# A helical minibinder at the surface of a DUF5680 protein

The target was a DUF5680 domain-containing protein from unclassified Bdellovibrionales.

Target sequence: MENLEKFIIKAKANGWVGAMPGGKKIGPSRLGSYDVTFEEGDFFYQDSFVGISDFCGQEHICFKNDPIWSQAYYGYTVRPDLFNGPRTVEVLRSALSAMYREGRFLGNFEFRYQECKYKDVNSGNYKKFQGKEEIFLENTLVYELQYFGGLVRK

Starting binder: SMDSFREMLRILERQIRRYEEEGGDEELYQAVLALREVIREALENGDESVEDEVFWEWMFLAP

Here is the predicted structure of the unmutated complex.
Amino acid sequence: MENLEKFIIKAKANGWVGAMPGGKKIGPSRLGSYDVTFEEGDFFYQDSFVGISDFCGQEHICFKNDPIWSQAYYGYTVRPDLFNGPRTVEVLRSALSAMYREGRFLGNFEFRYQECKYKDVNSGNYKKFQGKEEIFLENTLVYELQYFGGLVRK
Amino acid sequence: SMDSFREMLRILERQIRRYEEEGGDEELYQAVLALREVIREALENGDESVEDEVFWEWMFLAP
Repeated sequence: MENLEKFIIKAKANGWVGAMPGGKKIGPSRLGSYDVTFEEGDFFYQDSFVGISDFCGQEHICFKNDPIWSQAYYGYTVRPDLFNGPRTVEVLRSALSAMYREGRFLGNFEFRYQECKYKDVNSGNYKKFQGKEEIFLENTLVYELQYFGGLVRK
Repeated sequence: SMDSFREMLRILERQIRRYEEEGGDEELYQAVLALREVIREALENGDESVEDEVFWEWMFLAP
């Protein structure tokens, strides 16, 4: 149903990217995790991750309490002498907000923020996908993340 | 790390300047000011014990 794809985009826009009053913080679901949720109608979204500058996490969506979609990711600072987690968050929030405003979370995308360039390259669609995002400080790669996900079923 | 605290502070200071120039949500502004002082204190004391709490709050308050 097209409603799932629309909800994925809305939830991502209202998670940590949406910042107050975006998603709702909840207590850790795993030791040391940061967790945010978003709900609308019968859809439930949760993003849960560990780490700050280098981080690993997962998003999942339930419909009427049944898990139906998930995405995993691992991101890290390539040049910790030039870049760190908070700076990565600043760039990602700006770039991802722009992408979600276009009504999508997939499709190749580039975005300039200050002296940085964000780049996302992916394949597939919301049912099964994989991709890679990068941040360049001027012309130097300073951050990258790999992700994959899609529909889940019993 | 102290570098993460310094970066969070730098970004908050920009947000504060933007609010003072352009206005905005007063409750958000007061929350950002309070977080700035927590970060300043952590930096002055070399205290990394609050990093997780500060980072999570910062993510929900920073632009």

All structures and binding effects described here were predicted by computation, and none was measured.

## The third helix and its neighbors

Trial 1 introduced Glu7Gln + Leu28Val + Phe55Ala + Ala62Leu into the starting binder, and the calculation strongly disfavored the result. Phe55, on the third helix, had lain against the target's Tyr34, Ile52 and Val89, whereas alanine reached only Ile52. Gln7 also lost touch with target Arg87. Removing the ring probably left a hydrophobic gap, although its effect was not isolated.

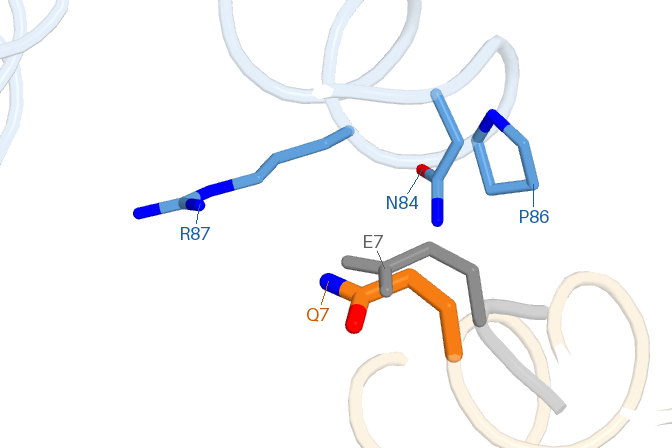
Glu7Gln beside target Asn84, Pro86 and Arg87, with the old side chain gray, the new one orange and target residues blue. In every panel, a dashed line is a polar contact in that particular model; a bond that most other predictions lack is treated as absent in the text.

In trial 2, Ile11Pro + Asp52Met + Trp58Tyr made the modelled interface deteriorate sharply. Tyr58 added a hydrogen bond to the backbone of target Pro86, but Met52 could not keep aspartate's bond to target Tyr34. Proline may also have distorted the first helix, where Glu7 lost contact with target Asn84 and Pro86.

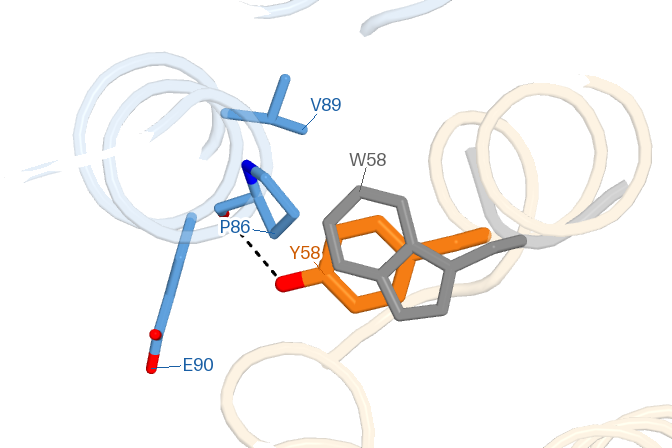
Trp58Tyr with target Pro86, Val89 and Glu90.

Trial 3 tested Glu57Phe alone, which was predicted to be very harmful. The glutamate had formed a salt bridge with target Lys25, which the ring merely grazed. Binder residues Asp52 and Phe55 also lost interactions with target Tyr34, suggesting that the charge pair had helped seat the third helix.

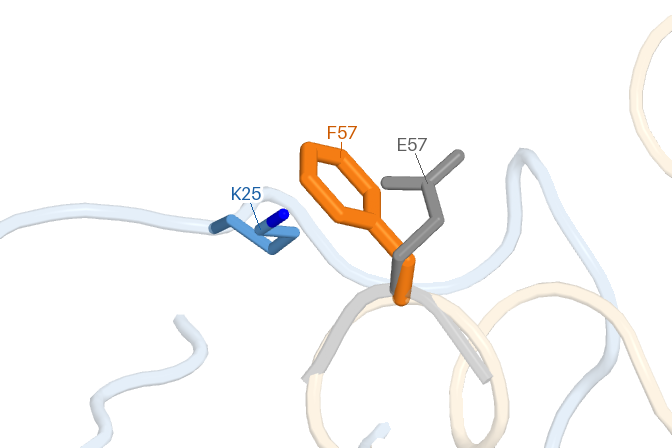
Glu57Phe beside target Lys25.

Trial 4, Asp52His + Trp58Phe + Ala62Val, was favored by the calculation and became the current lead. His52 kept a hydrogen bond to target Tyr34, added another involving the backbone, and reached target Gly32. Phe58 covered the target's Pro86 and Val89 as tryptophan had, while Val62, in the terminal loop, gained side-chain contact with the target's Glu90 and Arg93. A closer fit at both ends of the helix was a plausible cause, but no single mutation could be credited.

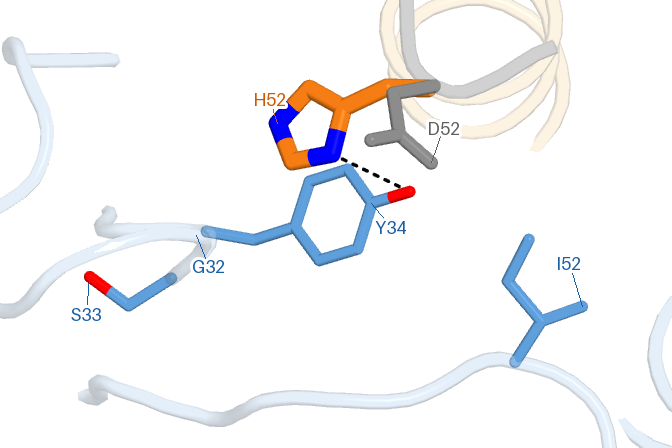
Asp52His among target Gly32, Ser33, Tyr34 and Ile52.

## Methionine 59 and the first helix

With Glu7Leu + Glu57Thr + Met59Ala in trial 5, the modelled interface deteriorated severely, and the binder could no longer be placed reliably. In the current lead, Met59 had touched the target's Trp16, Phe49 and Val89. Alanine would be too short to span that hydrophobic patch, though the uncertain structure could not confirm this explanation.

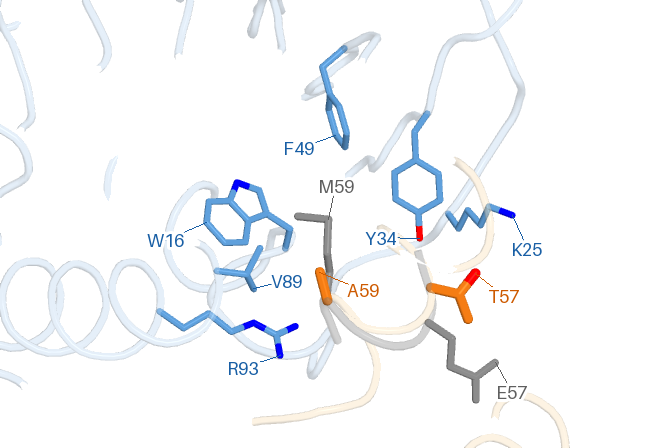
Met59Ala and Glu57Thr near target Trp16, Lys25, Phe49 and Val89.

Arg10Met, in trial 6, was predicted to be harmless but no improvement, so it was not retained. The arginine had sat near the like charge of target Arg87, and methionine made no lasting contact. Relieving that apparent repulsion seemed to matter little.

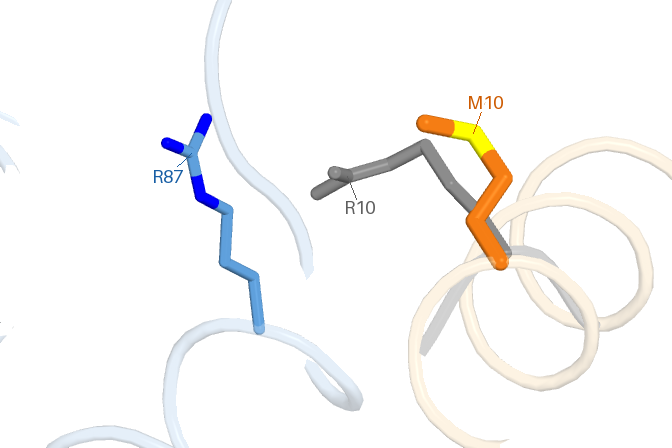
Arg10Met near target Arg87.

Trial 7 combined Glu7Lys + Met59Ile + Leu61Ile and was heavily disfavored by the calculation, which again gave no trustworthy placement. Lysine would bring positive charge to where Glu7 had met target Arg87, and branched isoleucine might fit poorly in the space of the flexible Met59. Both explanations remained conjecture. Leu61 had only skimmed the target.

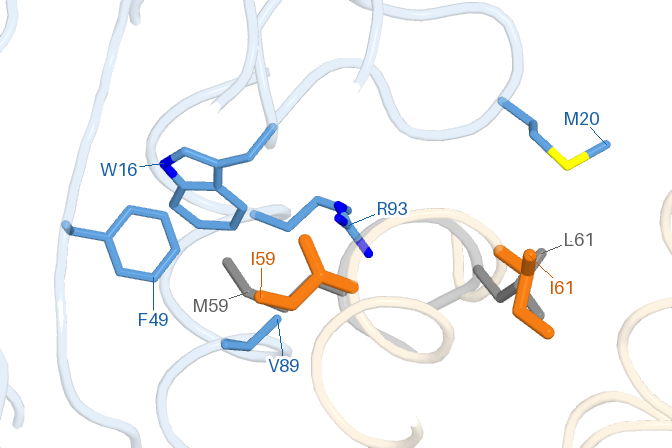
Met59Ile and Leu61Ile near target Trp16, Met20, Phe49, Val89 and Arg93.

In trial 8, Ser4Asn was predicted to be helpful and joined the current lead. Both residues rested against target Pro86, and the binder's Trp56 actually lost contact with target Trp16, so the immediate contacts did not explain the gain. Later models of this design or its successor showed Asn4 hydrogen-bonded to target Ser53, a possible benefit of the longer polar side chain.

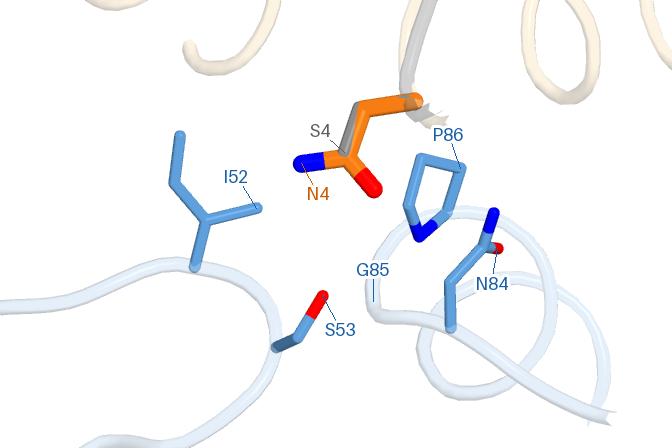
Ser4Asn near target Ile52, Ser53, Asn84 and Pro86.

## The aromatic pair at 55 and 56

Trial 9 made Asn4His + Glu51Ile + Trp56Ser, and the modelled interface deteriorated greatly. Trp56 had spread across the target's Lys25, Tyr34, Asp35, Val36 and Phe49, of which serine retained only Tyr34. His4 bonded to target Ser53, and Ile51 still met target Ile52, but these apparently could not replace the broad indole surface.

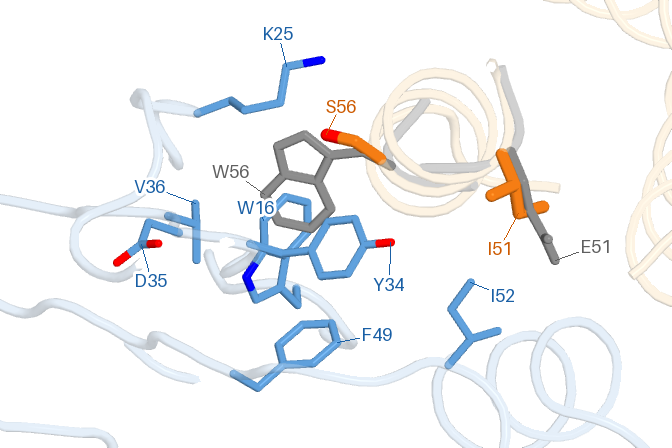
Trp56Ser and Glu51Ile with target Lys25, Tyr34, Val36, Phe49 and Ile52.

Glu7Asp + Phe55Arg + Pro63Tyr, in trial 10, was predicted to be very harmful. Arg55 found a hydrogen bond to target Ser53 but gave up phenylalanine's contacts with target Tyr34 and Val89. The shorter Asp7 bonded to target Asn84 while withdrawing from the neighboring Pro86 and Arg87. New polar bonds seemed a poor exchange for lost packing.

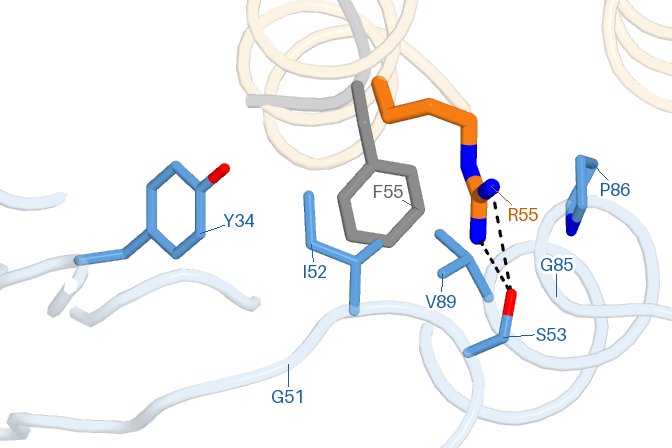
Phe55Arg among target Tyr34, Ile52, Ser53, Pro86 and Val89.

The calculation also strongly disfavored trial 11, Arg10Gln + Phe55Asn + Trp56Phe + Glu57Asp. Asn55 hydrogen-bonded to target Tyr34 but no longer reached the target's Pro86 or Val89, and Phe56 fell short of the target's Asp35 and Phe49. Since Asp57 preserved the salt bridge to target Lys25, the shrunken aromatic pair was the likelier cause.

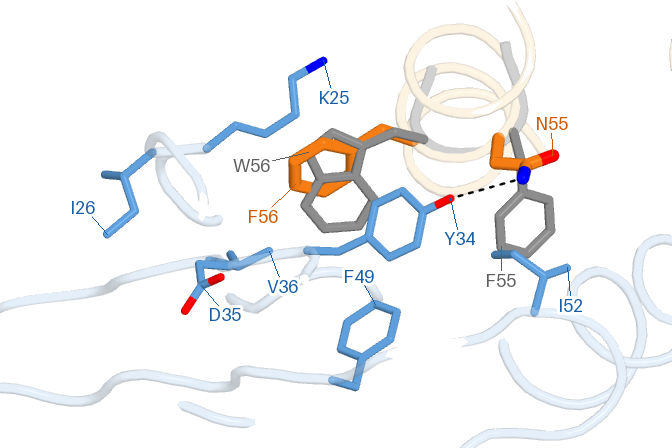
Trp56Phe and Phe55Asn with target Lys25, Tyr34, Asp35, Phe49 and Ile52.

Trial 12 changed only Trp56Tyr, and the modelled interface deteriorated. Tyrosine stayed against the target's Lys25 and Tyr34 and formed hydrogen bonds to the target backbone at Ile26 and Asp35, yet lost target Val36 and Phe49. This isolated comparison suggested that the reach of the fused rings was worth more than a bonding hydroxyl.

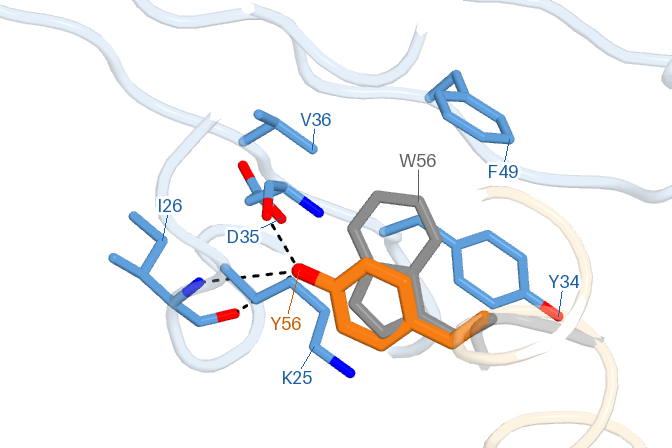
Trp56Tyr with target Lys25, Ile26, Tyr34, Asp35, Val36 and Phe49.

## The rim and the hydrophobic center

Trial 13, Arg6Glu + Leu35Ala + Glu57Asp + Pro63Gln, was favored by the calculation and was carried forward as the current lead. Binder positions 6 and 35 stayed clear of the target, Asp57 kept the salt bridge to target Lys25, and Gln63 only brushed the surface. Elsewhere, Glu7 gained a hydrogen bond to target Asn84 as Asp3 lost one. These modest shifts offered no clear explanation.

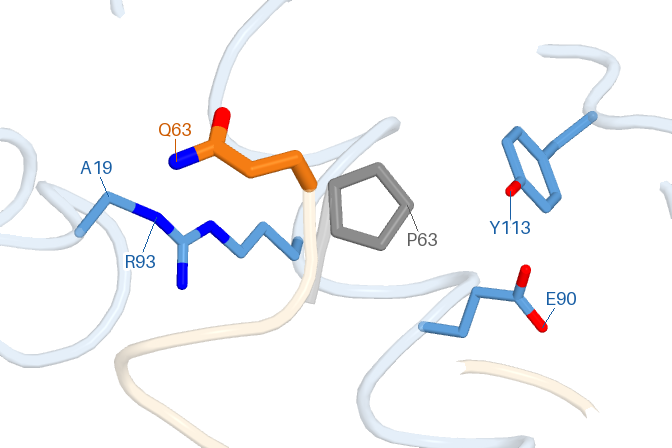
Pro63Gln near target Ala19, Glu90, Arg93 and Tyr113.

In trial 14, Asn4Thr + Glu7His + His52Glu + Trp56Tyr was predicted to do considerable harm. Thr4 lost the hydrogen bond to target Ser53, His7 the bond to target Asn84, and Glu52 the bonds to target Tyr34. Tyr56 bonded to the backbone of target Gly51 but left the target's Trp16, Lys25, Asp35 and Val36. The polar rim and the aromatic center thus appeared to weaken together.

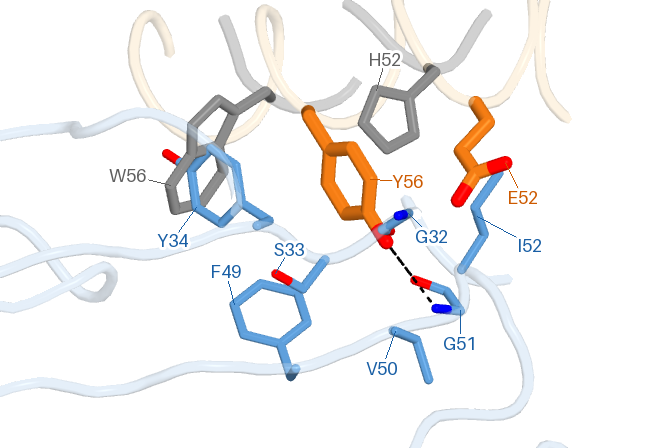
Trp56Tyr and His52Glu near target Gly32, Tyr34, Phe49, Gly51 and Ile52.

Trial 15 brought Leu28Asn + Phe55Leu + Asp57Lys + Met59Leu, and the modelled interface deteriorated sharply. Leu55 retained only target Ile52, Leu59 lost target Trp16, and Asn28, on the second helix, let go of target Met20. Lys57 could not pair with target Lys25. Hydrophobicity alone seemed insufficient at 55 and 59, although the charge reversal could also account for much of the loss.

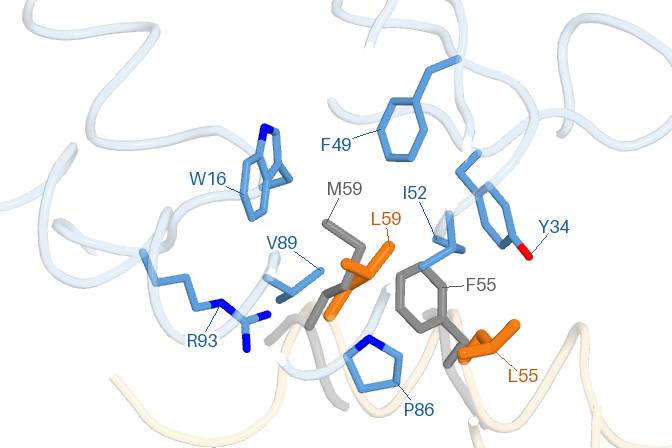
Met59Leu and Phe55Leu among target Trp16, Tyr34, Ile52, Pro86 and Val89.

Arg14Thr, in trial 16, left the modelled interface about as favorable as before and was not adopted. Threonine abandoned the salt bridge to target Glu90, but the binder's Arg10, one helical turn away, took it up. That substitution of partners may have masked any cost.

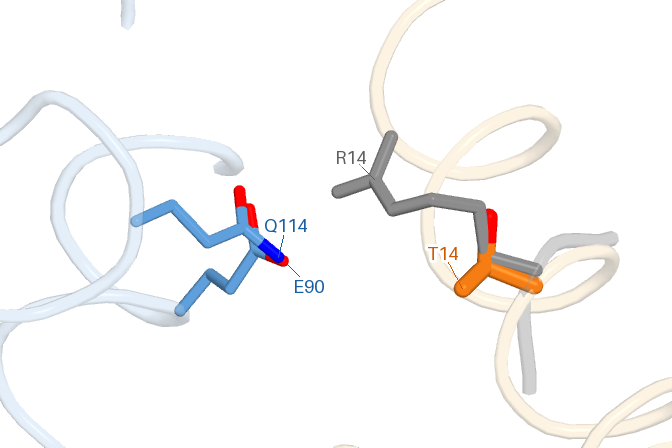
Arg14Thr near target Glu90 and Gln114.

Trial 17, Asp3Ile + Phe58Leu + Phe60Leu + Val62Tyr, was strongly disfavored by the calculation, and the binder's position became uncertain. Phe58 had covered the target's Pro86 and Val89, and Phe60 the target's Trp16, Lys25 and Val36. Leucines might cover less, and tyrosine might crowd the site of Val62, but neither idea could be checked.

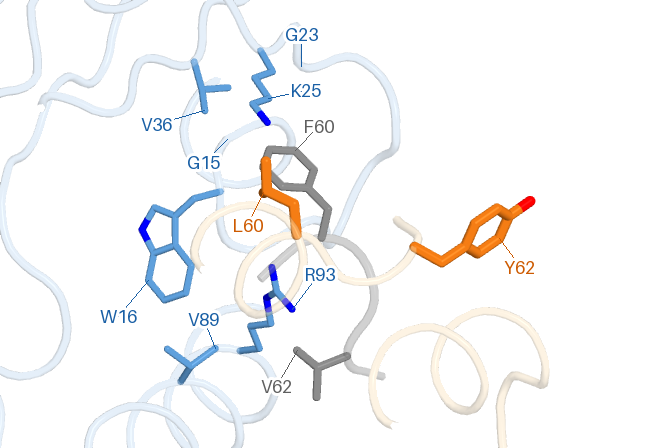
Phe60Leu and Val62Tyr near target Trp16, Lys25, Val36, Val89 and Arg93.

## The assembled interface

The best design came from trial 13 and carried Ser4Asn + Arg6Glu + Leu35Ala + Asp52His + Glu57Asp + Trp58Phe + Ala62Val + Pro63Gln. The calculation favored it greatly over the start and modelled its interface with confidence.

Final binder: SMDNFEEMLRILERQIRRYEEEGGDEELYQAVLAAREVIREALENGDESVEHEVFWDFMFLVQ

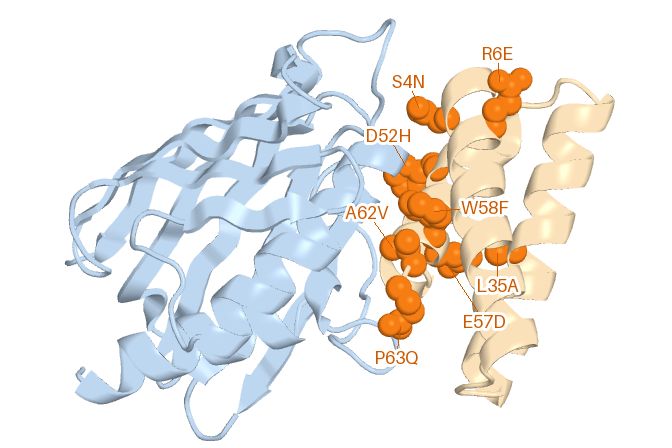
The final complex, with the target pale blue, the binder pale orange and side chains that differ from the start as orange spheres.

The predictions favored a third helix that laid large hydrophobic side chains across the target. Trp56 covered the target's Tyr34, Val36 and Phe49, while Phe55 linked the target's Tyr34 and Ile52 to its Pro86 and Val89. Met59 reached target Trp16, with Phe58 and Phe60 on either side. Only at 56 was this preference tested in isolation.

Around that center, the predictions favored an acidic residue at binder position 57 facing target Lys25, and asparagine at 4 near target Ser53. His52 against target Tyr34, Glu7 beside target Asn84 and a compact Val62 by target Glu90 belonged to the favored combination, though their separate contributions were unresolved. Arg10 and Arg14 each tolerated replacement.

The changes to avoid, on these predictions, were removing the negative charge at 57 and shrinking the central side chains or making them polar, even when the replacement offered a new hydrogen bond.